The surface this binder covers is mostly helical, a strip of leucines and other small or oily side chains flanked by charged residues, with a loop at either end. It belongs to a MazG-like family protein from Bacillus.

The target sequence is: MIKNDQIKVEDFILKHNLKTSIETRMLDLLSEIGELAKEVLKGNSYGTNSLVLTEDWADELGDVYFAVLCLAIESDVNIHQALNDTIEKYNKRIAVKSNPGSE

The starting design, a 63-residue minibinder with three helices, is: MTYPEALARAADAVFDLLGRIASGEDSPEELREALDEVNRAVGRAIEFDPDAKFLHWMRRRRR

Folding the sequences together gives this model.
Amino acid sequence: MIKNDQIKVEDFILKHNLKTSIETRMLDLLSEIGELAKEVLKGNSYGTNSLVLTEDWADELGDVYFAVLCLAIESDVNIHQALNDTIEKYNKRIAVKSNPGSE
Amino acid sequence: MTYPEALARAADAVFDLLGRIASGEDSPEELREALDEVNRAVGRAIEFDPDAKFLHWMRRRRR
Repeated sequence: MIKNDQIKVEDFILKHNLKTSIETRMLDLLSEIGELAKEVLKGNSYGTNSLVLTEDWADELGDVYFAVLCLAIESDVNIHQALNDTIEKYNKRIAVKSNPGSE
Repeated sequence: MTYPEALARAADAVFDLLGRIASGEDSPEELREALDEVNRAVGRAIEFDPDAKFLHWMRRRRR
């Protein structure tokens, strides 16, 4: 059975005593989004070429994903359920737009 | 500068850079300056928070 990604990260945090505040996790996530932007700039030569991503891209995506899971853990959110709810929300919004006369 | 102000400026810098990348209208110099501002603003915010400094160090790549 493949372990839930949030559980993997929670185990890592507990093992290494890395619990911290939601505010700290938000700053960490913001920093990682900046690193993604940097990888895009590297990959398109600062806007002069079509984007070609480097192998570092996967590493940066992993760091962003880790930061999001940490936020979920610190805020007592089940991220899997939150994602399912978000997809359902967006499906409903798309369905309403596609059927404007179905009010 | 207070911690909330540093956080707000870091968020603004990241958002600004993302908008510039999406528009595609900036010169390479303008994009470098926007990225430099992200690095400075995030770095300032991190200095207020020892846990954030450790997390930043932990994930930073070395070359």

Every structure and effect on binding described here is a computed best guess, and none has been measured.

The first mutant changes H to R at position 56, in the binder's third helix, where the histidine only grazes the target's S31. Between the starting design and this variant, neither is predicted to be the better binder. Arginine also just brushes S31, so its length and charge appear to buy nothing. The starting design remains the running best.

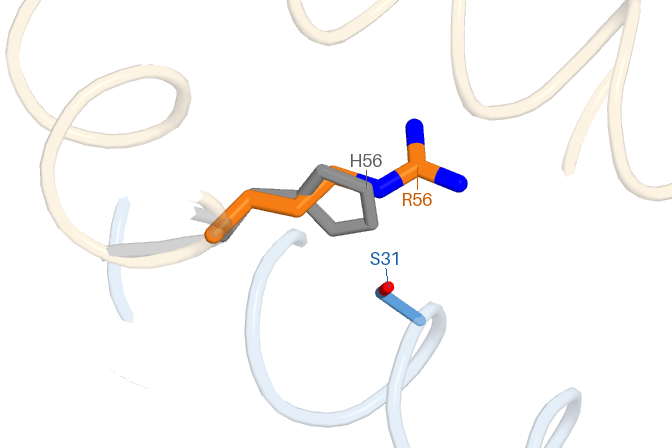
H to R at position 56 beside the target's S31, with the old side chain in gray, the new one in orange and target residues in blue. Throughout, dashed lines are the polar contacts of just the one model drawn; the text counts only contacts that most of the models share.

Next comes D to V at position 51, early in the third helix, where the aspartate hydrogen bonds to the target's T20. With valine introduced, predicted affinity rises. The bond is gone, but valine rests against both T20 and the target's L18, and the binder's Y3 gains a hydrogen bond to the target's T24. Covering an oily leucine seems to be worth more than the polar contact. The valine is carried forward.

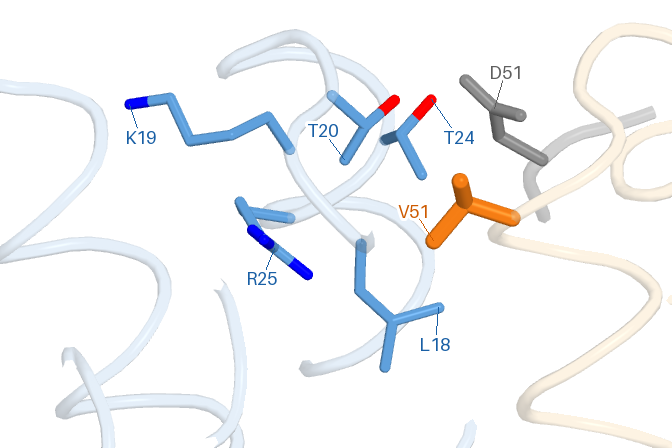
D to V at position 51, with the target's L18, T20 and T24.

One mutant combines A to V at position 10, F to Y at position 54 and L to V at position 55. On the target, A10 skims L27, F54 leans on L18, and L55 lightly meets R25 and D28. The variant is expected to be far less able to bind. No reliable binding arrangement emerges, so there are no new contacts to read and no way to single out a culprit.

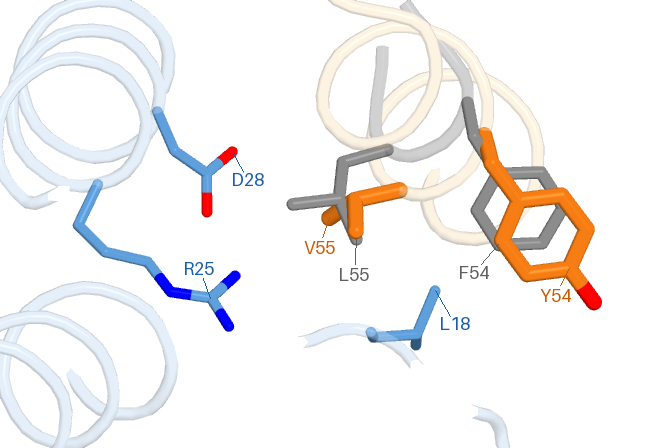
L to V at position 55 and F to Y at position 54, near the target's L18, R25 and D28.

Another pairs A to K at position 45 with D to S at position 49. A45, in the second helix, sits against the target's L27, while D49, in the following loop, hydrogen bonds to the target's T20 and T24. Predicted affinity decreases sharply, and again the binder cannot be placed with any certainty. A long charged lysine may fit badly against leucine, serine may be too short for the threonines, or both.

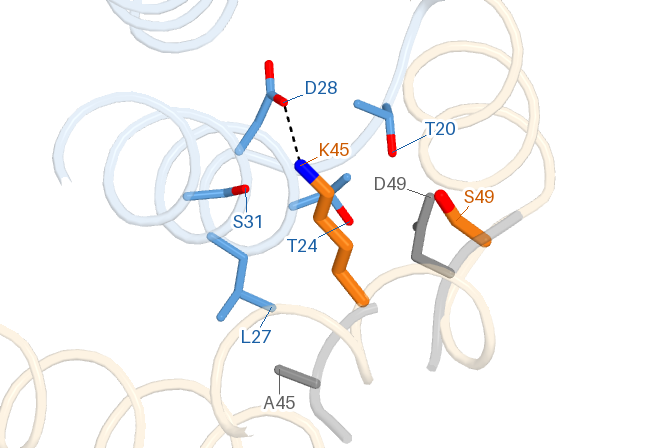
D to S at position 49 and A to K at position 45, near the target's T20, T24 and L27.

D to N at position 49 alters that same threonine-binding residue on its own, keeping its shape and removing its charge. The modelled interface is plausibly less stable. Asparagine still bonds to the target's T20 and T24, so the contacts don't explain the loss, though a charged carboxylate may accept those hydrogen bonds more strongly. The aspartate stays.

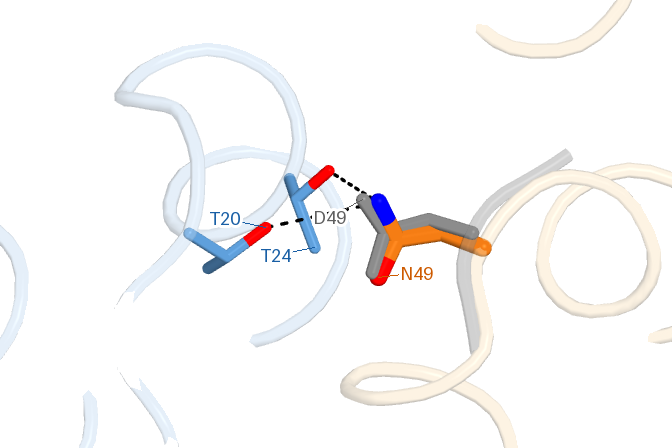
D to N at position 49, with the target's T20 and T24.

In the second helix, L to E at position 35 replaces a leucine lying against the target's K38, L41 and Y46. Of the two designs, the variant is the better predicted binder. Glutamate keeps those neighbors and adds a hydrogen bond to Y46, while the binder's N39 picks up one to the target's K38. The site seems to suit a side chain with a carbon stem and a polar tip. This becomes the running best.

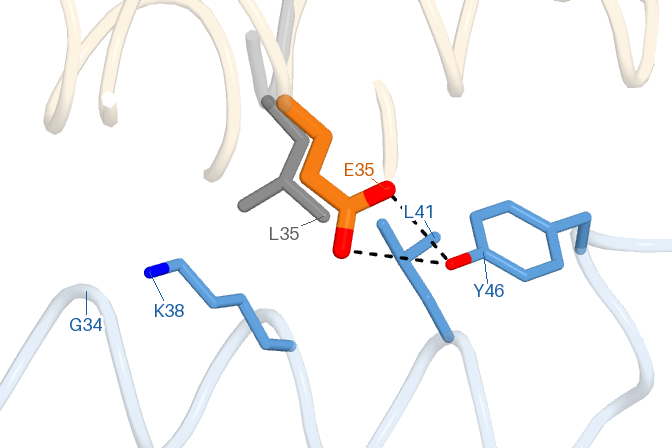
L to E at position 35, with the target's K38, L41 and Y46.

The next mutant carries L to H at position 7, L to F at position 31 and R to P at position 59. L7 touches the target's L27, L31 touches its L41 and Y46, and R59 forms salt bridges with its D28, E32 and D63. With these introduced, computed affinity falls steeply. Histidine bonds to the backbone of the target's E23 and phenylalanine extends to G47, but proline loses the salt bridges. Proline also disrupts helices, which makes it the likeliest suspect, although it is not tested alone.

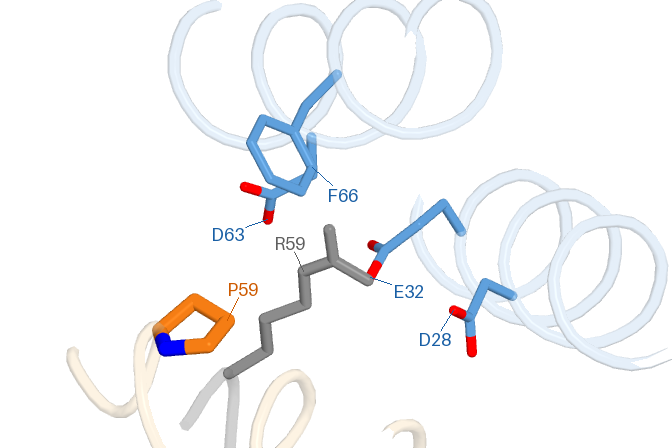
R to P at position 59, facing the target's D28, E32 and D63.

V to D at position 51 restores the original residue where valine touches the target's L18 and T20. This is expected to leave the binder less able to bind. Aspartate recovers its bond to T20 but lets go of L18, and the binder's Y3 and D49 lose their bonds to the target's T24 and T20, respectively. The valine probably helps seat its neighbors too.

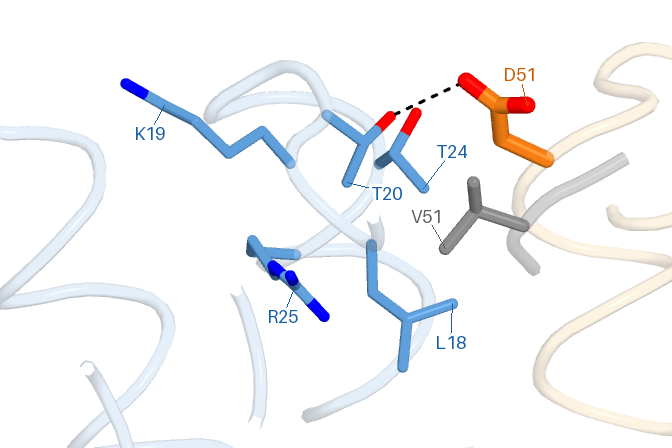
V to D at position 51, with the target's L18, T20 and T24.

V to A at position 51 keeps the residue facing the target's L18 and T20 nonpolar but shrinks it. Predicted affinity decreases by a wide margin. Alanine misses L18 and makes only faint contact with T20 and T24. Apparently it takes some bulk, as well as an oily character, to fill this spot.

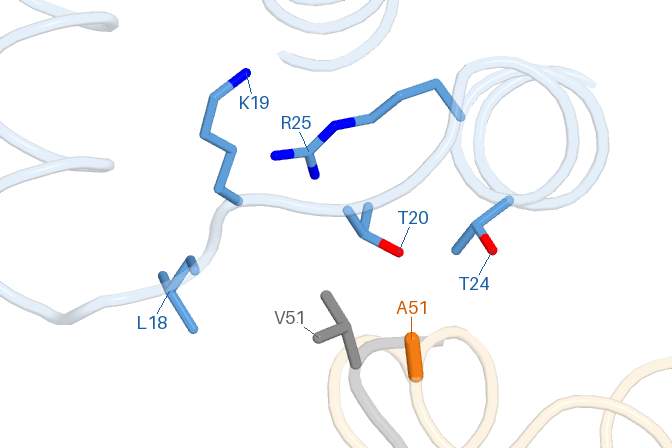
V to A at position 51, with the target's L18, T20 and T24.

P to L at position 28 arrives together with D to Q at position 49. The proline, in the second helix, brushes the target's Y46 and T48, and the aspartate holds its T20 and T24. The resulting interface is predicted to be much less stable. Leucine settles against Y46, while glutamine keeps the T24 bond, loses T20 and reaches L27. The binder's Y3 also loses its bond to T24. A disturbed grip on the threonines could be responsible, but either substitution may contribute.

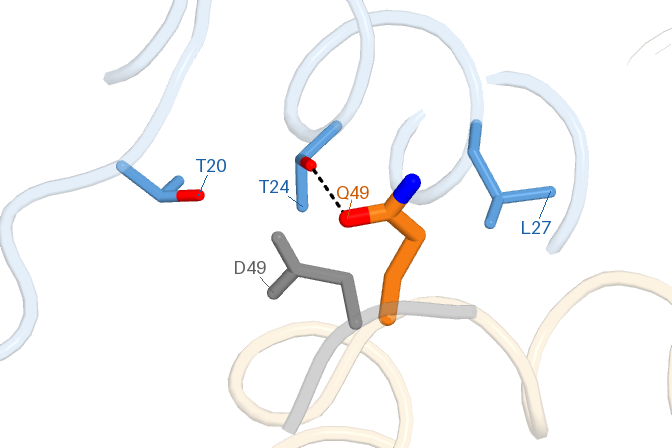
D to Q at position 49, with the target's T20, T24 and L27.

In the first helix, L to F at position 17 enlarges a residue resting on the target's A37. Neither the variant nor the running best comes out ahead in the prediction. The ring spreads to the target's K38 and L41, but the binder's V14 loses touch with G34, and its E35 with L41. Gains and losses may simply cancel, and leucine is kept.

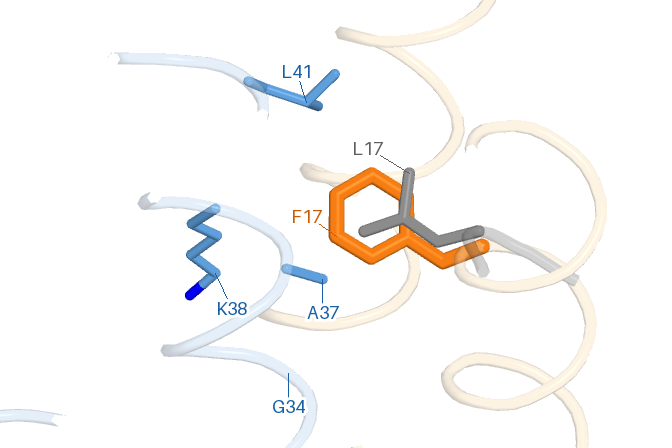
L to F at position 17, with the target's A37, K38 and L41.

Then comes V to I at position 42 with V to E at position 51. V42, in the second helix, is in light contact with the target's S31, and V51 covers its L18 and T20. Modelled affinity falls a long way. Isoleucine fits against the target's L30 and S31, while glutamate bonds to T20 and abandons L18, and the binder's Y3 slips off the target's T24 and L27. The resemblance to aspartate at 51 casts suspicion on the glutamate, without proving it.

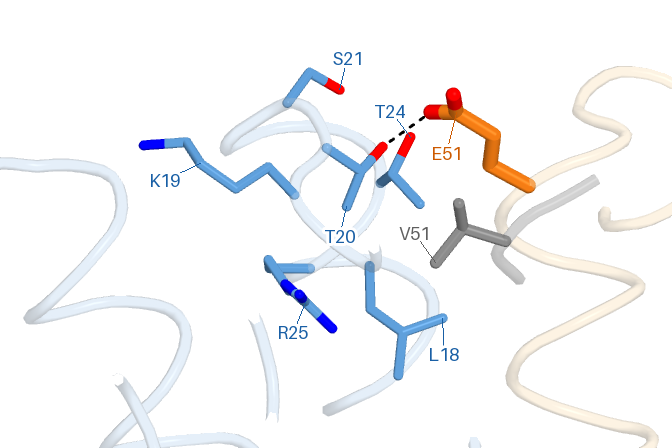
V to E at position 51, with the target's L18, T20 and T24.

Another mutant joins L to F at position 7 with H to K at position 56. The leucine, in the first helix, touches the target's L27, and the histidine grazes its S31. The variant is expected to be better able to bind. Phenylalanine spans the target's M26, L27 and L30, a broad oily patch well suited to a ring. Lysine hydrogen bonds to S31 and forms salt bridges with the target's E32 and E35. Either could account for the gain, and both are carried forward.

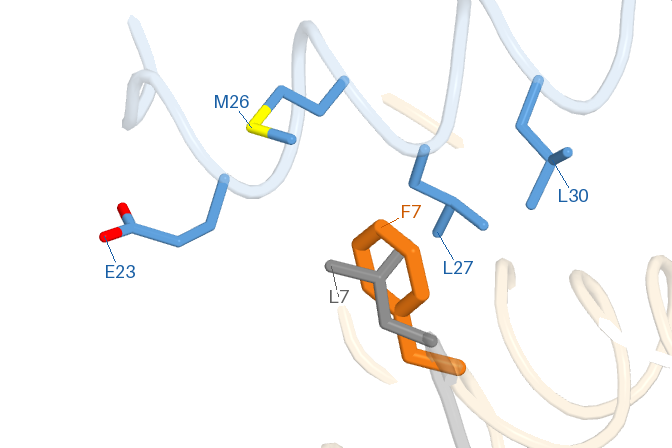
L to F at position 7, with the target's M26, L27 and L30.

The following mutant has D to S at position 26, V to I at position 42 and R to K at position 59. D26 lies in a loop with no lasting target contact, V42 meets the target's S31, and R59 pairs with its D28, E32 and D63. Predicted affinity increases. Serine also stays clear of the target, isoleucine adds contact with L30, and lysine keeps the bridges to D28 and E32 while the binder's R61 takes up D63. The binder's K56 loses its bridge to the target's E32 and sits near the like-charged K38. Fuller coverage of L30 may help, but credit can't be divided, and all three substitutions enter the running best.

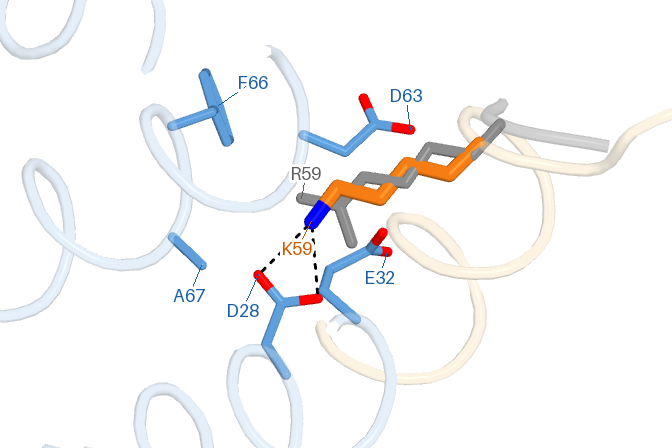
R to K at position 59, with the target's D28, E32 and D63.

I to H at position 42 and D to H at position 49 replace, respectively, the residue against the target's L30 and S31 and the one bonded to its T20 and T24. The modelled interface is plausibly less stable. H42 keeps the same neighbors, but H49 makes neither hydrogen bond, and the binder's Y3 and V51 lose contacts as well. Damage around the threonines is a reasonable explanation, though a more polar residue at 42 could also cost something.

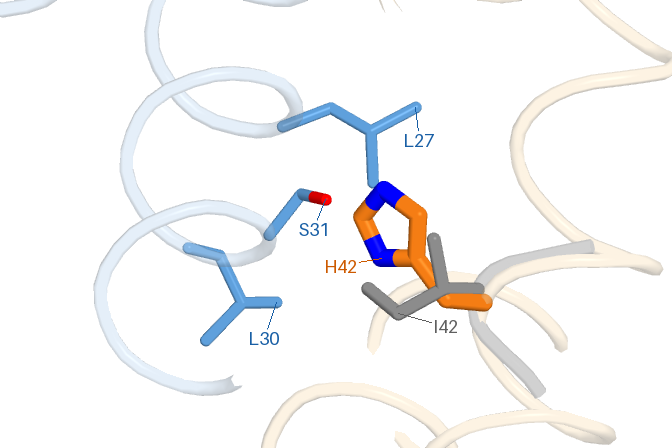
I to H at position 42, with the target's L27, L30 and S31.

A to N at position 52 changes a third-helix residue that just reaches the target's T24 and L27. Of the two designs, the running best is by far the better predicted binder. Asparagine presses on both residues and bonds to the T24 backbone, while the binder's Y3 trades its bond to T24 for one to the target's E23 backbone. A larger, polar group probably crowds this spot beside the leucine.

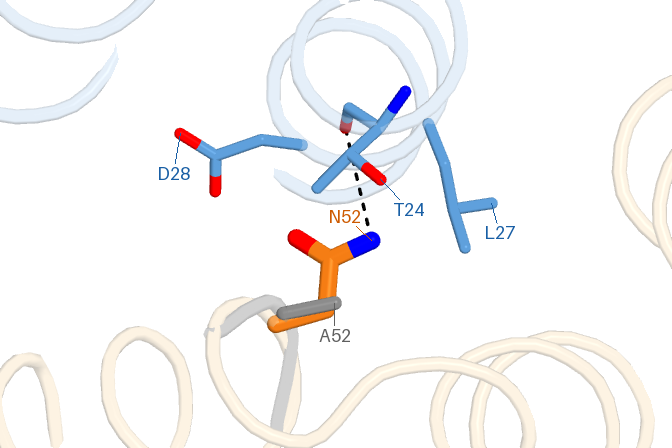
A to N at position 52, with the target's T24, L27 and D28.

V to N at position 51 puts an uncharged polar residue where valine meets the target's L18 and T20. With it introduced, predicted affinity falls. Like aspartate, asparagine bonds to T20, leaves L18, and costs the binder's Y3 and D49 their respective bonds to T24 and T20. Negative charge alone is therefore unlikely to be the trouble here, and the missing nonpolar contact fits better.

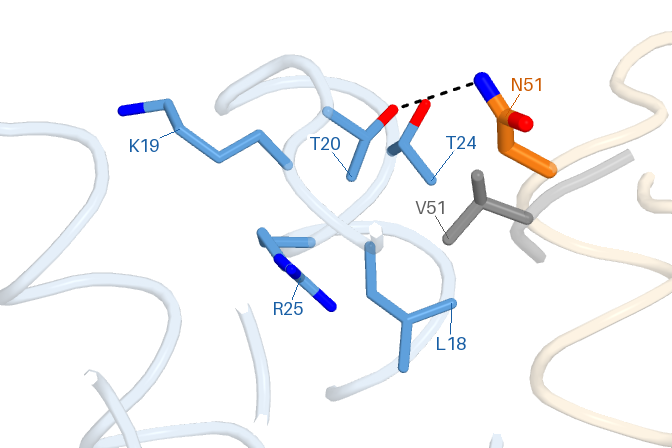
V to N at position 51, with the target's L18, T20 and T24.

One mutant brings together D to Q at position 49, F to Y at position 54 and K to F at position 59. On the target, D49 bonds to T20 and T24, F54 lies against L18, and K59 pairs with D28 and E32. The variant is expected to be much less able to bind. Tyrosine still meets L18, but glutamine loses T20, and phenylalanine gives up the salt bridges and contacts the target's F12 instead. Weakening polar anchors in separate places probably adds up, though the shares are unknown.

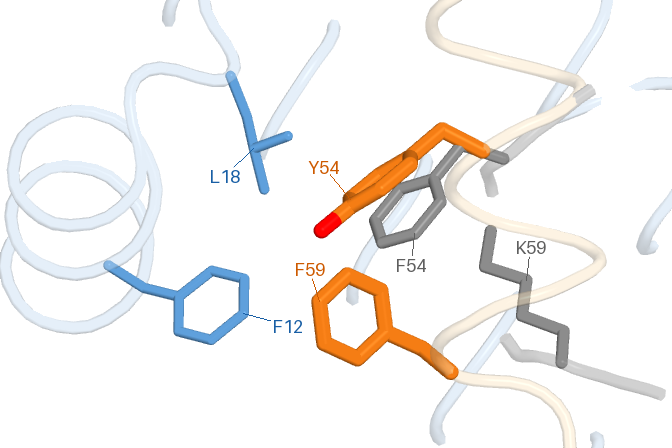
K to F at position 59 and F to Y at position 54, with the target's F12 and L18 and the old binder laid onto the new pose.

A to I at position 52 gives a bulky nonpolar side chain to the residue that skims the target's T24 and L27. Predicted affinity decreases. Isoleucine contacts T24, L27 and D28, but the binder's K56 switches from the target's E35 to D28 and E32, and its R61 loses D63. The drop is smaller than with asparagine, which suggests that bulk is unwelcome here and polar bulk more so. Alanine stays.

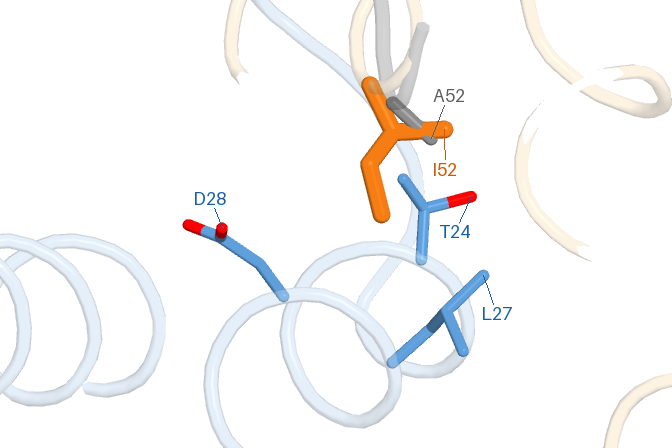
A to I at position 52, with the target's T24, L27 and D28.

The best design overall is the mutant that introduced S26, I42 and K59, and it also inherits F7, E35, V51 and K56. It is predicted to bind far better than the starting design, with a confidently modelled interface.

Its sequence is: MTYPEAFARAADAVFDLLGRIASGESSPEELREAEDEVNRAIGRAIEFDPVAKFLKWMKRRRR

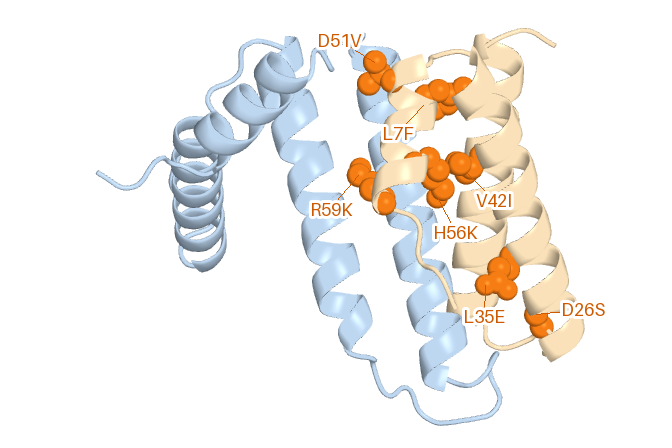
The final complex, with the target in pale blue, the binder in pale orange and side chains that differ from the start as orange spheres.

The predictions favor a binder that covers this target's oily strip with nonpolar side chains. The binder's F7, A11, V14, I42, A45 and I46 share the surface around the target's L27 and L30, while its L17, I21 and L31 continue toward A37, L41 and Y46. The best-supported single choices are valine at binder position 51, reaching the target's L18, and glutamate at 35, bonding to its Y46. Around the target's T20 and T24, the favored designs keep aspartate at 49, a hydrogen bond from Y3 and a small alanine at 52. Positive side chains at 56, 59 and 61 face the target's acidic residues, though their support, like that for F7 and I42, comes from combined substitutions or contacts alone.

The predictions disfavor a polar or undersized residue at 51, added bulk at 52, and even a conservative replacement of D49. Combinations that remove the positive charge at 59 or put lysine at 45 also fare badly. A new hydrogen bond or a larger contact patch is not enough when it loosens the contacts around it.